A binder at this site on bacterial D-aminoacyl-tRNA deacylase has a mixed surface to match: small nonpolar patches on helices lie beside loops with exposed backbone and both acidic and basic side chains. The binder here is a nanobody (VHH). Binding has not been measured, and all structures and outcomes come from a structure prediction model.

Target: MRALVQRVANASVTVNGEETGAIEGGLLVLLGVRTGDTAQEADWIADKIAALRVFPDETGRMNLSLADTGRDALVVSQFTLYGSLKKGTRPSFSSAAAPQEAEALYERVVARLADTLGRPVPTGRFGAHMDVRLLNDGPVTLLLEREASGAA

Starting nanobody: EVQVVESGGGLVQPGGSLRLSCAASGFTKSSSRYLWGWYRQAPGNQHERVAIINVIGEINYPDSVKGRFTISRDNAKNTGYLQMNSLKSEDTAVYYCATREYREDGVGPRYWGQGTQVTVSS

Predicted complex (target, then binder):
């Protein structure tokens, strides 16, 4: 499972001109699910996102997490994180999980993150064409990756 | 064992003011190492966050209360406060205090109060 995490001053998602989710300062999470991912990978990713120490403390050092600051996460499905370009410039997505499996684990990440933070987590709309707006604050961008044992 | 208890709720007319208090006990660290939050829930609705002061003193309000509510804390008394001014009928809810301990090695535990009722009606 891959999560591309960006620290943002604000972010939002719209589908057909309607906002599905928005945050002010916090983390935008683009989440891709791999074929063979399990609940273990989803839980690890969710826990890591909540605990990432990427927000500045009073000395300006990145020592504070979402949980420490009370800031929010916005979670957006992004299967194209498993795009392969090994064989030319047209991406192959054969490692991305099937939509039903991907949606189930995506929802698990959102639910676990909401439980840890103690509030609802805004999202995009799974499978939709989404307009994602963000202002990266830093910039700060991290790729989190966790693969199931025995994954190809 | 950390416990938090809210007080100061009651019945008030529209345009009135209330001050909520959140008394904490059992802190094992300075109260400045805790995030303080106020949340509210009206019947049939989800929890709404109405104010946060984090471990570095940054404060956040949603637009629904910005300019009317003020969060503060007194670290010497282990007490948080919510000053609510210009109250409206839509502010009627149970108000909950919550704290979260800062931890270097992960997400610290969160502690919730039992809530205090605020009713705004003429």
């Amino acid at each position: 499972m891959r999560a591309l995490v960006q620290r943002v001053a604000n972010a939002s998602v719209t589908v057909n001109g309607e906002e599905t989710g928005a945050i002010e300062g916090g983390l935008l999470v683009l989440l891709g699910v791999r074929t063979g991912d399990t609940a273990q990978e989803a839980d690890w990713i969710a826990d890591k996102i909540a605990a990432l120490r990427v927000f500045p403390d009073e000395t300006g050092r990145m020592n504070l997490s979402l949980a420490d600051t009370g800031r929010d996460a916005l979670v957006v499905s992004q299967f194209t994180l498993y795009g392969s370009l090994k064989k030319g410039t047209r991406p192959s997505f054969s490692s991305a999980a099937a939509p039903q499996e991907a949606e189930a684990l995506y929802e698990r990440v959102v639910a676990r993150l909401a439980d840890t933070l103690g509030r609802p987590v805004p999202t995009g709309r799974f499978g939709a064409h989404m307009d994602v707006r963000l202002l990266n604050d830093g910039p700060v961008t991290l790729l989190l990756e966790r693969e199931a044992s025995g994954a190809a | 064992e950390v416990q938090v208890v809210e007080s100061g709720g009651g019945l008030v007319q529209p345009g009135g003011s209330l001050r909520l208090s959140c008394a904490a006990s059992g802190f094992t660290k300075s109260s400045s190492r805790y995030l303080w939050g106020w949340y509210r829930q009206a019947p049939g609705n989800q929890h709404e966050r109405v104010a946060i002061i984090n471990v570095i003193g940054e404060i956040n309000y949603p637009d629904s209360v910005k300019g009317r509510f003020t969060i503060s804390r007194d670290n010497a008394k282990n007490t948080g406060y919510l000053q609510m001014n210009s109250l409206k009928s839509e502010d009627t809810a149970v108000y909950y205090c919550a704290t979260r301990e800062y931890r270097e090695d992960g997400v610290g535990p969160r502690y919730w109060g039992q809530g205090t009722q605020v009713t705004v009606s003429s």

Numbering runs sequentially along each chain, without an antibody scheme. Each variant mutates the parent, meaning the best nanobody so far, and is compared with it.

## Tyr102→Phe

Tyr102→Phe in CDR3 is predicted to be harmless, but brings no gain and is not kept. The ring still rests against target Leu64 and Asp68, while hydrogen bonds to target Arg53 and the Asn63 backbone disappear. The hydroxyl seems to contribute little overall.

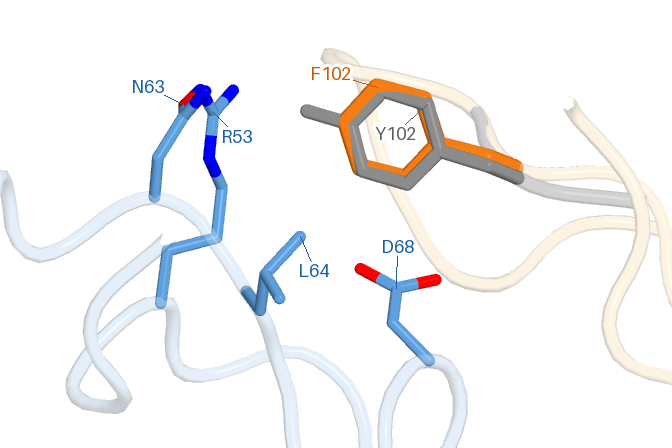
Tyr102→Phe, with the old side chain gray, the new one orange, and target Arg53, Asn63, Leu64 and Asp68 blue. Dashes in these pictures mark polar contacts in a single prediction; the text counts only contacts that most of the models share.

## Gly106→Asp

With Gly106→Asp in CDR3, the nanobody is predicted to bind far worse. Glycine only grazes target Ala51, and the variant cannot be placed reliably. The loop may need glycine's flexibility, or a carboxylate may be unwelcome beside that nonpolar residue.

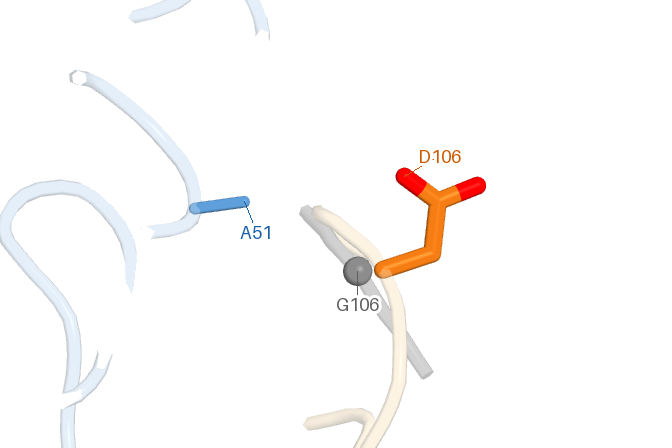
Gly106→Asp beside target Ala51.

## Tyr102→Asn

Tyr102→Asn is expected to hurt. The model settles on no clear binding arrangement, so the new contacts are unknown. Since phenylalanine is tolerated, asparagine probably gives up the packing against target Leu64 and Asp68 without supplying a substitute.

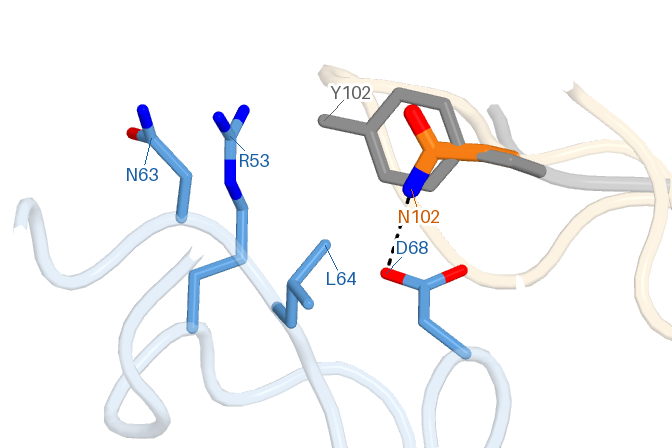
Tyr102→Asn with target Arg53, Asn63, Leu64 and Asp68.

## Arg100→Asn

The predicted effect of Arg100→Asn in CDR3 is negative. Arginine lies against target Ala67 and hydrogen-bonds to the Thr116 backbone. The variant's placement is uncertain, but asparagine is plausibly too short to do both jobs.

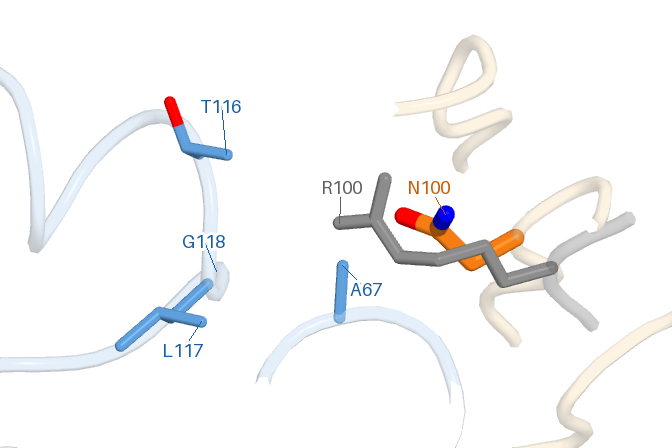
Arg100→Asn near target Ala67 and Thr116 through Gly118.

## Arg100→Phe

Arg100→Phe is predicted to be very harmful, and yields no dependable complex. A ring offers packing surface, but cannot donate arginine's hydrogen bond to target Thr116, which suggests that bulk alone is insufficient.

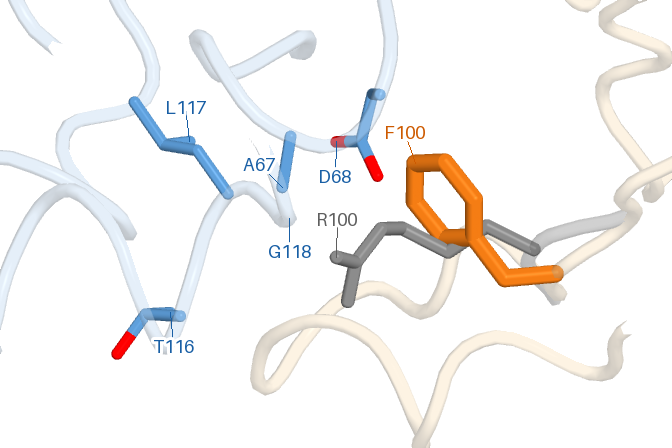
Arg100→Phe overlaid on the parent's pose, with target Ala67, Asp68 and Thr116.

## Leu35→Trp

In CDR1, Leu35→Trp is expected to hurt badly. Leucine sits at the edge of contact with the target stretch from Ala67 to Gly70. The much larger indole may crowd that stretch or the nanobody's own loops, though there is no trustworthy structure to check.

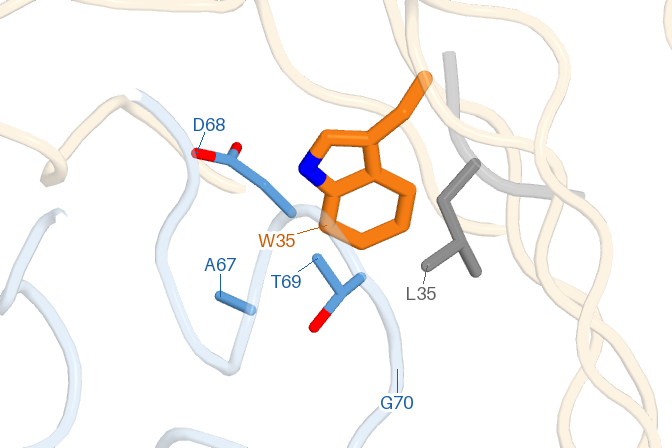
Leu35→Trp facing target Ala67 through Gly70.

## Arg110→Leu

The CDR3 variant Arg110→Leu is predicted to bind better and becomes the parent. Arginine hydrogen-bonds to the backbone of target Leu117, but brings positive charge close to target Arg119. Leucine loses that bond and only brushes Leu117 and Gly118, so relief of repulsion is a likely explanation.

New framework packing may also contribute: binder Gln46 meets target Pro120, and binder Trp112 meets target Gly118. The gain comes despite binder Asp63 approaching the similarly charged target Glu24.

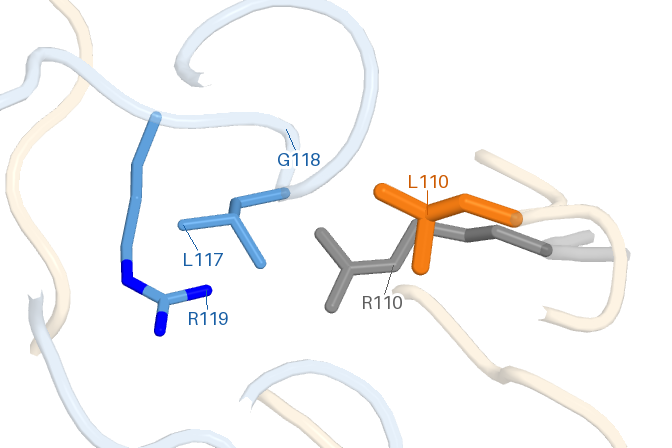
Arg110→Leu with target Leu117, Gly118 and Arg119.

## Tyr102→Arg

Tyr102→Arg is predicted to be helpful and is carried forward. It trades ring packing on target Leu64 and Asp68 for a salt bridge with target Glu58, a plausible benefit of a long, positive side chain beside an acidic loop.

Elsewhere, binder Val55 gains packing and a backbone-to-backbone hydrogen bond with target Asp68, and binder Glu104 forms a salt bridge with target Arg53. The unfavorable approach to target Glu24 disappears, as do binder Ile56's contact with target Asp57 and binder Arg103's backbone bond to target Arg53.

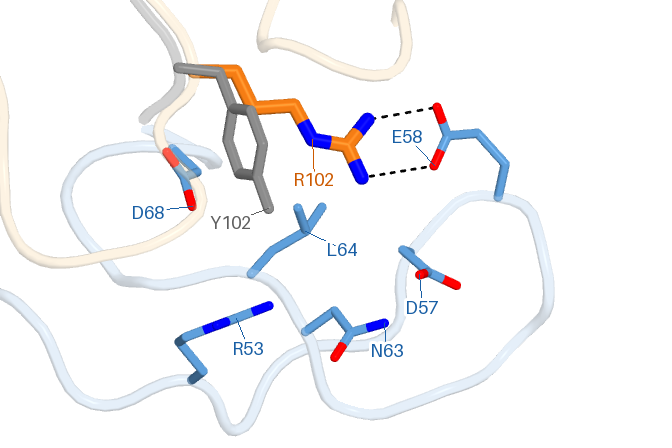
Tyr102→Arg among target Arg53, Glu58, Leu64 and Asp68.

## Ile56→Tyr

Ile56→Tyr in CDR2 has a negative predicted effect. Tyrosine preserves the packing against target Glu58 and Leu64 and adds a hydrogen bond to Asn63. However, binder Asn54 loses its hold on target Thr69, binder Val55 leaves Leu64, and binder Arg102 nears the positive target Arg53. The larger ring apparently costs its neighbors more than it gains.

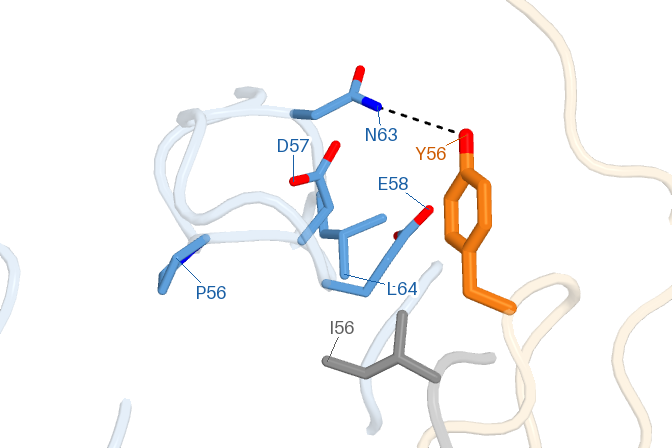
Ile56→Tyr with target Glu58, Asn63 and Leu64.

## Ile56→Arg

Ile56→Arg is predicted to bind far worse. Target Asp57 and Glu58 are nearby, yet no convincing complex emerges. Compact nonpolar packing may matter more at this position than an opposite charge.

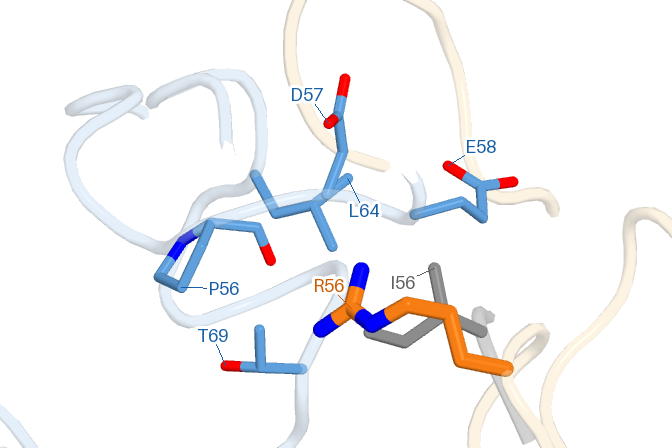
Ile56→Arg overlaid on the parent's pose, near target Asp57, Glu58 and Leu64.

## Glu58→Trp

Glu58→Trp, in the nanobody's CDR2, is expected to hurt. Glutamate makes only marginal contact with target Arg71 in this parent, whereas tryptophan packs against it. Meanwhile binder Val55 loses its packing and backbone bond with target Asp68. That loss, or removing a negative charge near Arg71, could explain the result.

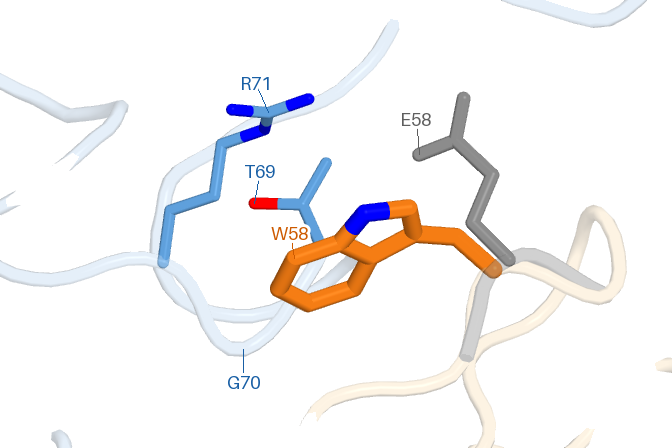
Binder Glu58→Trp beside target Thr69, Gly70 and Arg71.

## Arg102→Glu

The charge reversal Arg102→Glu is predicted to be very harmful. The salt bridge to target Glu58 gives way to a carboxylate near target Asp68. Binder Val55's backbone bond and binder Glu104's salt bridge also go. This supports the idea that the acidic surroundings favor a positive charge at position 102.

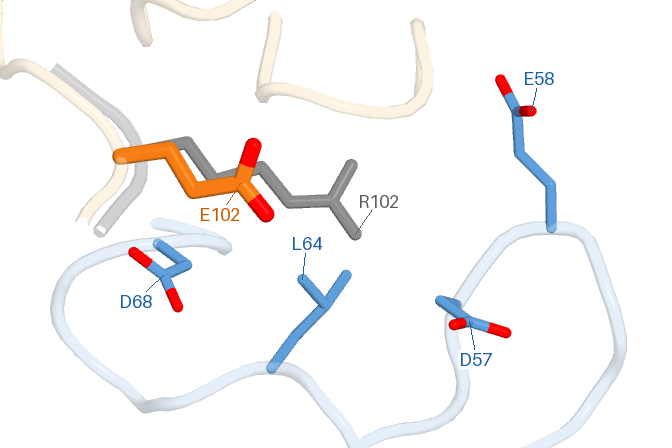
Arg102→Glu with target Asp57, Glu58, Leu64 and Asp68.

## Arg103→Ser

Arg103→Ser in CDR3 is expected to help, and the variant becomes the parent. Arginine hardly engages target Asp68, while serine hydrogen-bonds to it through both backbone and side chain. A small residue probably lets the loop settle closer, outweighing the lost salt bridge between binder Glu104 and target Arg53.

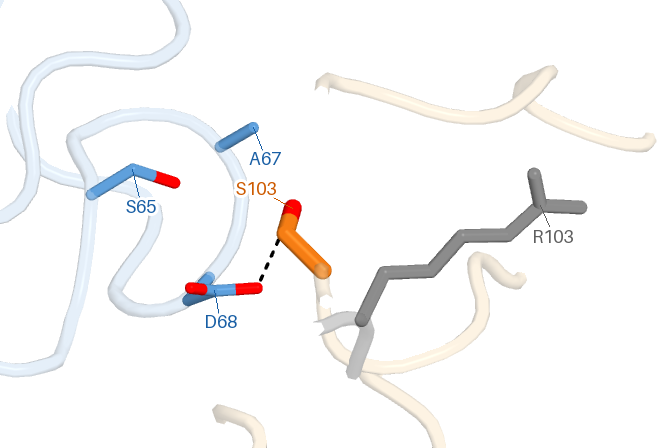
Arg103→Ser near target Ser65, Ala67 and Asp68.

## Arg102→Ser

With Arg102→Ser, predicted binding is worse. Serine hydrogen-bonds to target Asp68, but the salt bridge to target Glu58 is gone. Binder Ser103 also loses its bonds to Asp68, and binder Gln46 leaves target Pro120. The new bond seems a poor exchange.

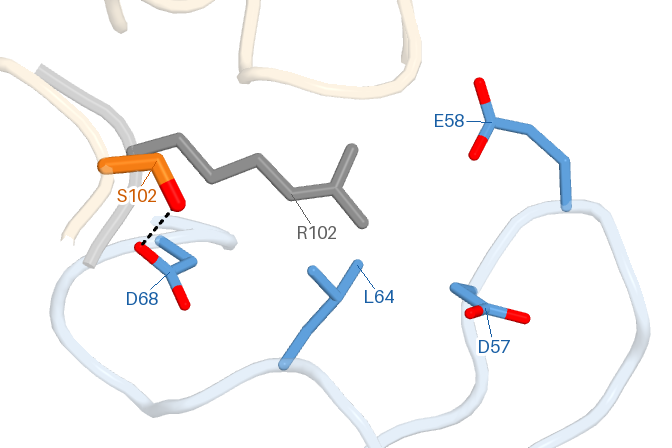
Arg102→Ser with target Asp57, Glu58, Leu64 and Asp68.

## Arg100→Gln

The predicted effect of Arg100→Gln is strongly negative, with no reliable placement on the target. Although longer than asparagine, glutamine lacks arginine's charge and full reach, which may be needed to span target Ala67 and Thr116.

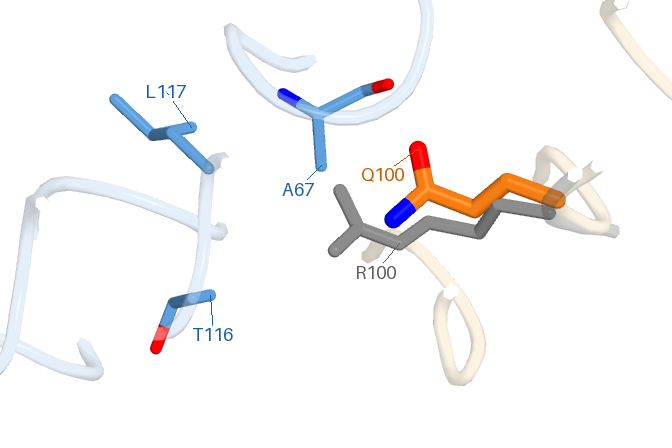
Arg100→Gln overlaid on the parent's pose, with target Ala67, Thr116 and Leu117.

## Ile52→Thr

Ile52→Thr in CDR2 is expected to hurt greatly. Isoleucine covers target Gly70, while the smaller, more polar threonine keeps no consistent target contact. Because glycine has no side chain, the binder presumably has to supply the bulk to close this gap.

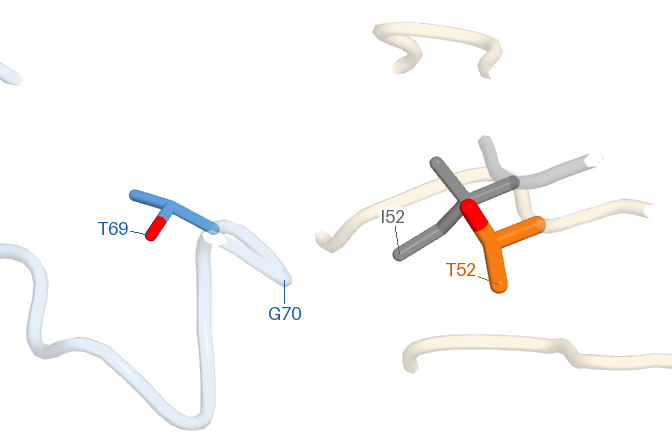
Ile52→Thr facing target Thr69 and Gly70.

## Arg100→Ser

The Arg100→Ser variant is predicted to bind far worse. Its binding geometry is unresolved, but serine is unlikely to reach across target Ala67 to the Thr116 backbone as arginine does.

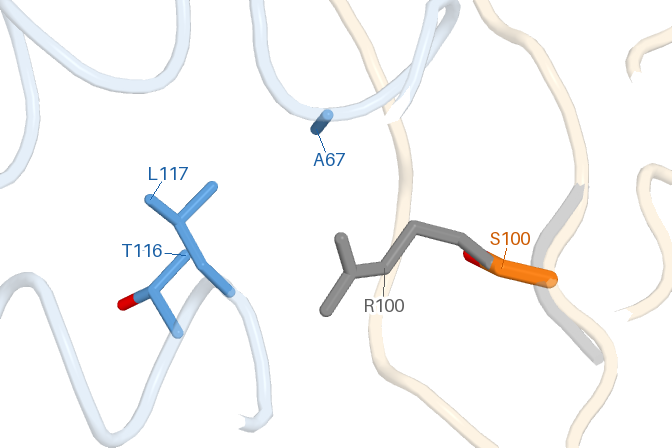
Arg100→Ser overlaid on the parent's pose, with target Ala67, Thr116 and Leu117.

## Val107→Pro

Val107→Pro in CDR3 is predicted to be harmful. Both residues nestle against target Ala50, Ala51, Ala67 and Thr116, so those contacts do not explain the difference. Proline may distort the loop: binder Ser103 loses its side-chain bond to target Asp68. Gains elsewhere, including a salt bridge from binder Arg49 to target Asp72, apparently do not compensate.

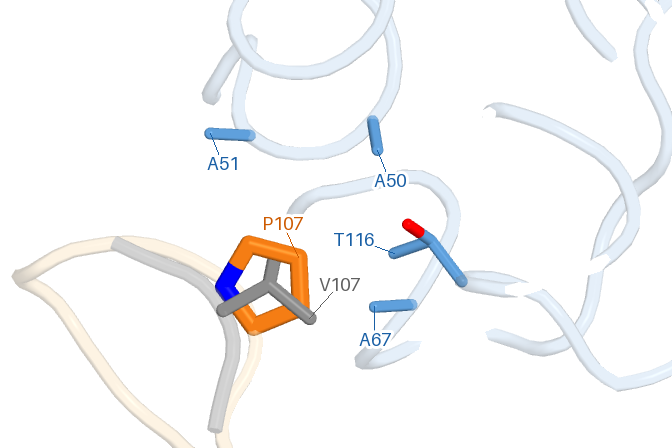
Val107→Pro with target Ala50, Ala51, Ala67 and Thr116.

## What the predictions favor

The best design carries Arg110→Leu, Tyr102→Arg and Arg103→Ser, and is predicted to bind far better than the start, with a confidently modelled interface.

Final nanobody: EVQVVESGGGLVQPGGSLRLSCAASGFTKSSSRYLWGWYRQAPGNQHERVAIINVIGEINYPDSVKGRFTISRDNAKNTGYLQMNSLKSEDTAVYYCATRERSEDGVGPLYWGQGTQVTVSS

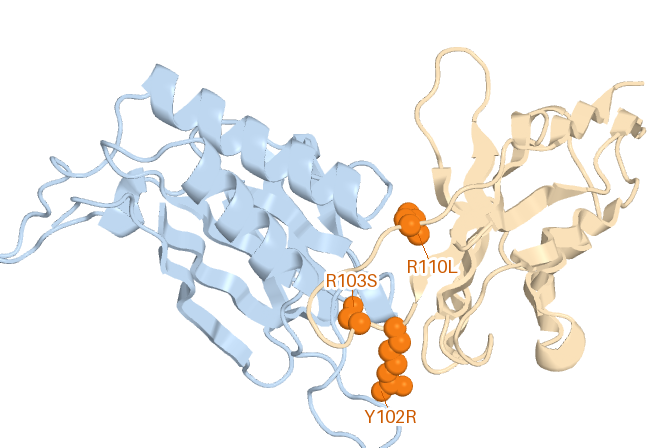
The final complex, with the target pale blue, the binder pale orange, and side chains that differ from the start as orange spheres.

In CDR3, the predictions favor arginine at 100 to reach target Ala67 and the Thr116 backbone, arginine at 102 to pair with target Glu58, and a small hydrogen bond donor at 103 for target Asp68. Valine at 107 suits the target's alanine-rich patch, and neutral leucine at 110 is preferred to arginine beside target Arg119.

In CDR2, they favor aliphatic side chains, with Ile52 over target Gly70 and Ile56 against target Glu58 and Leu64. Binder Glu58 pairs with target Arg71 in the final model. Binder Val55, Asn54 and framework Arg49 hydrogen-bond to the target backbone from Asp68 to Gly70, although no variant tests them.

The predictions argue against replacing binder Arg100, shrinking Ile52, placing acids at 102 or 106, using short polar residues at 102, putting proline at 107, or adding bulky side chains at 35, 56 or 58. An added contact is not expected to help if it costs neighboring residues their grip on the target.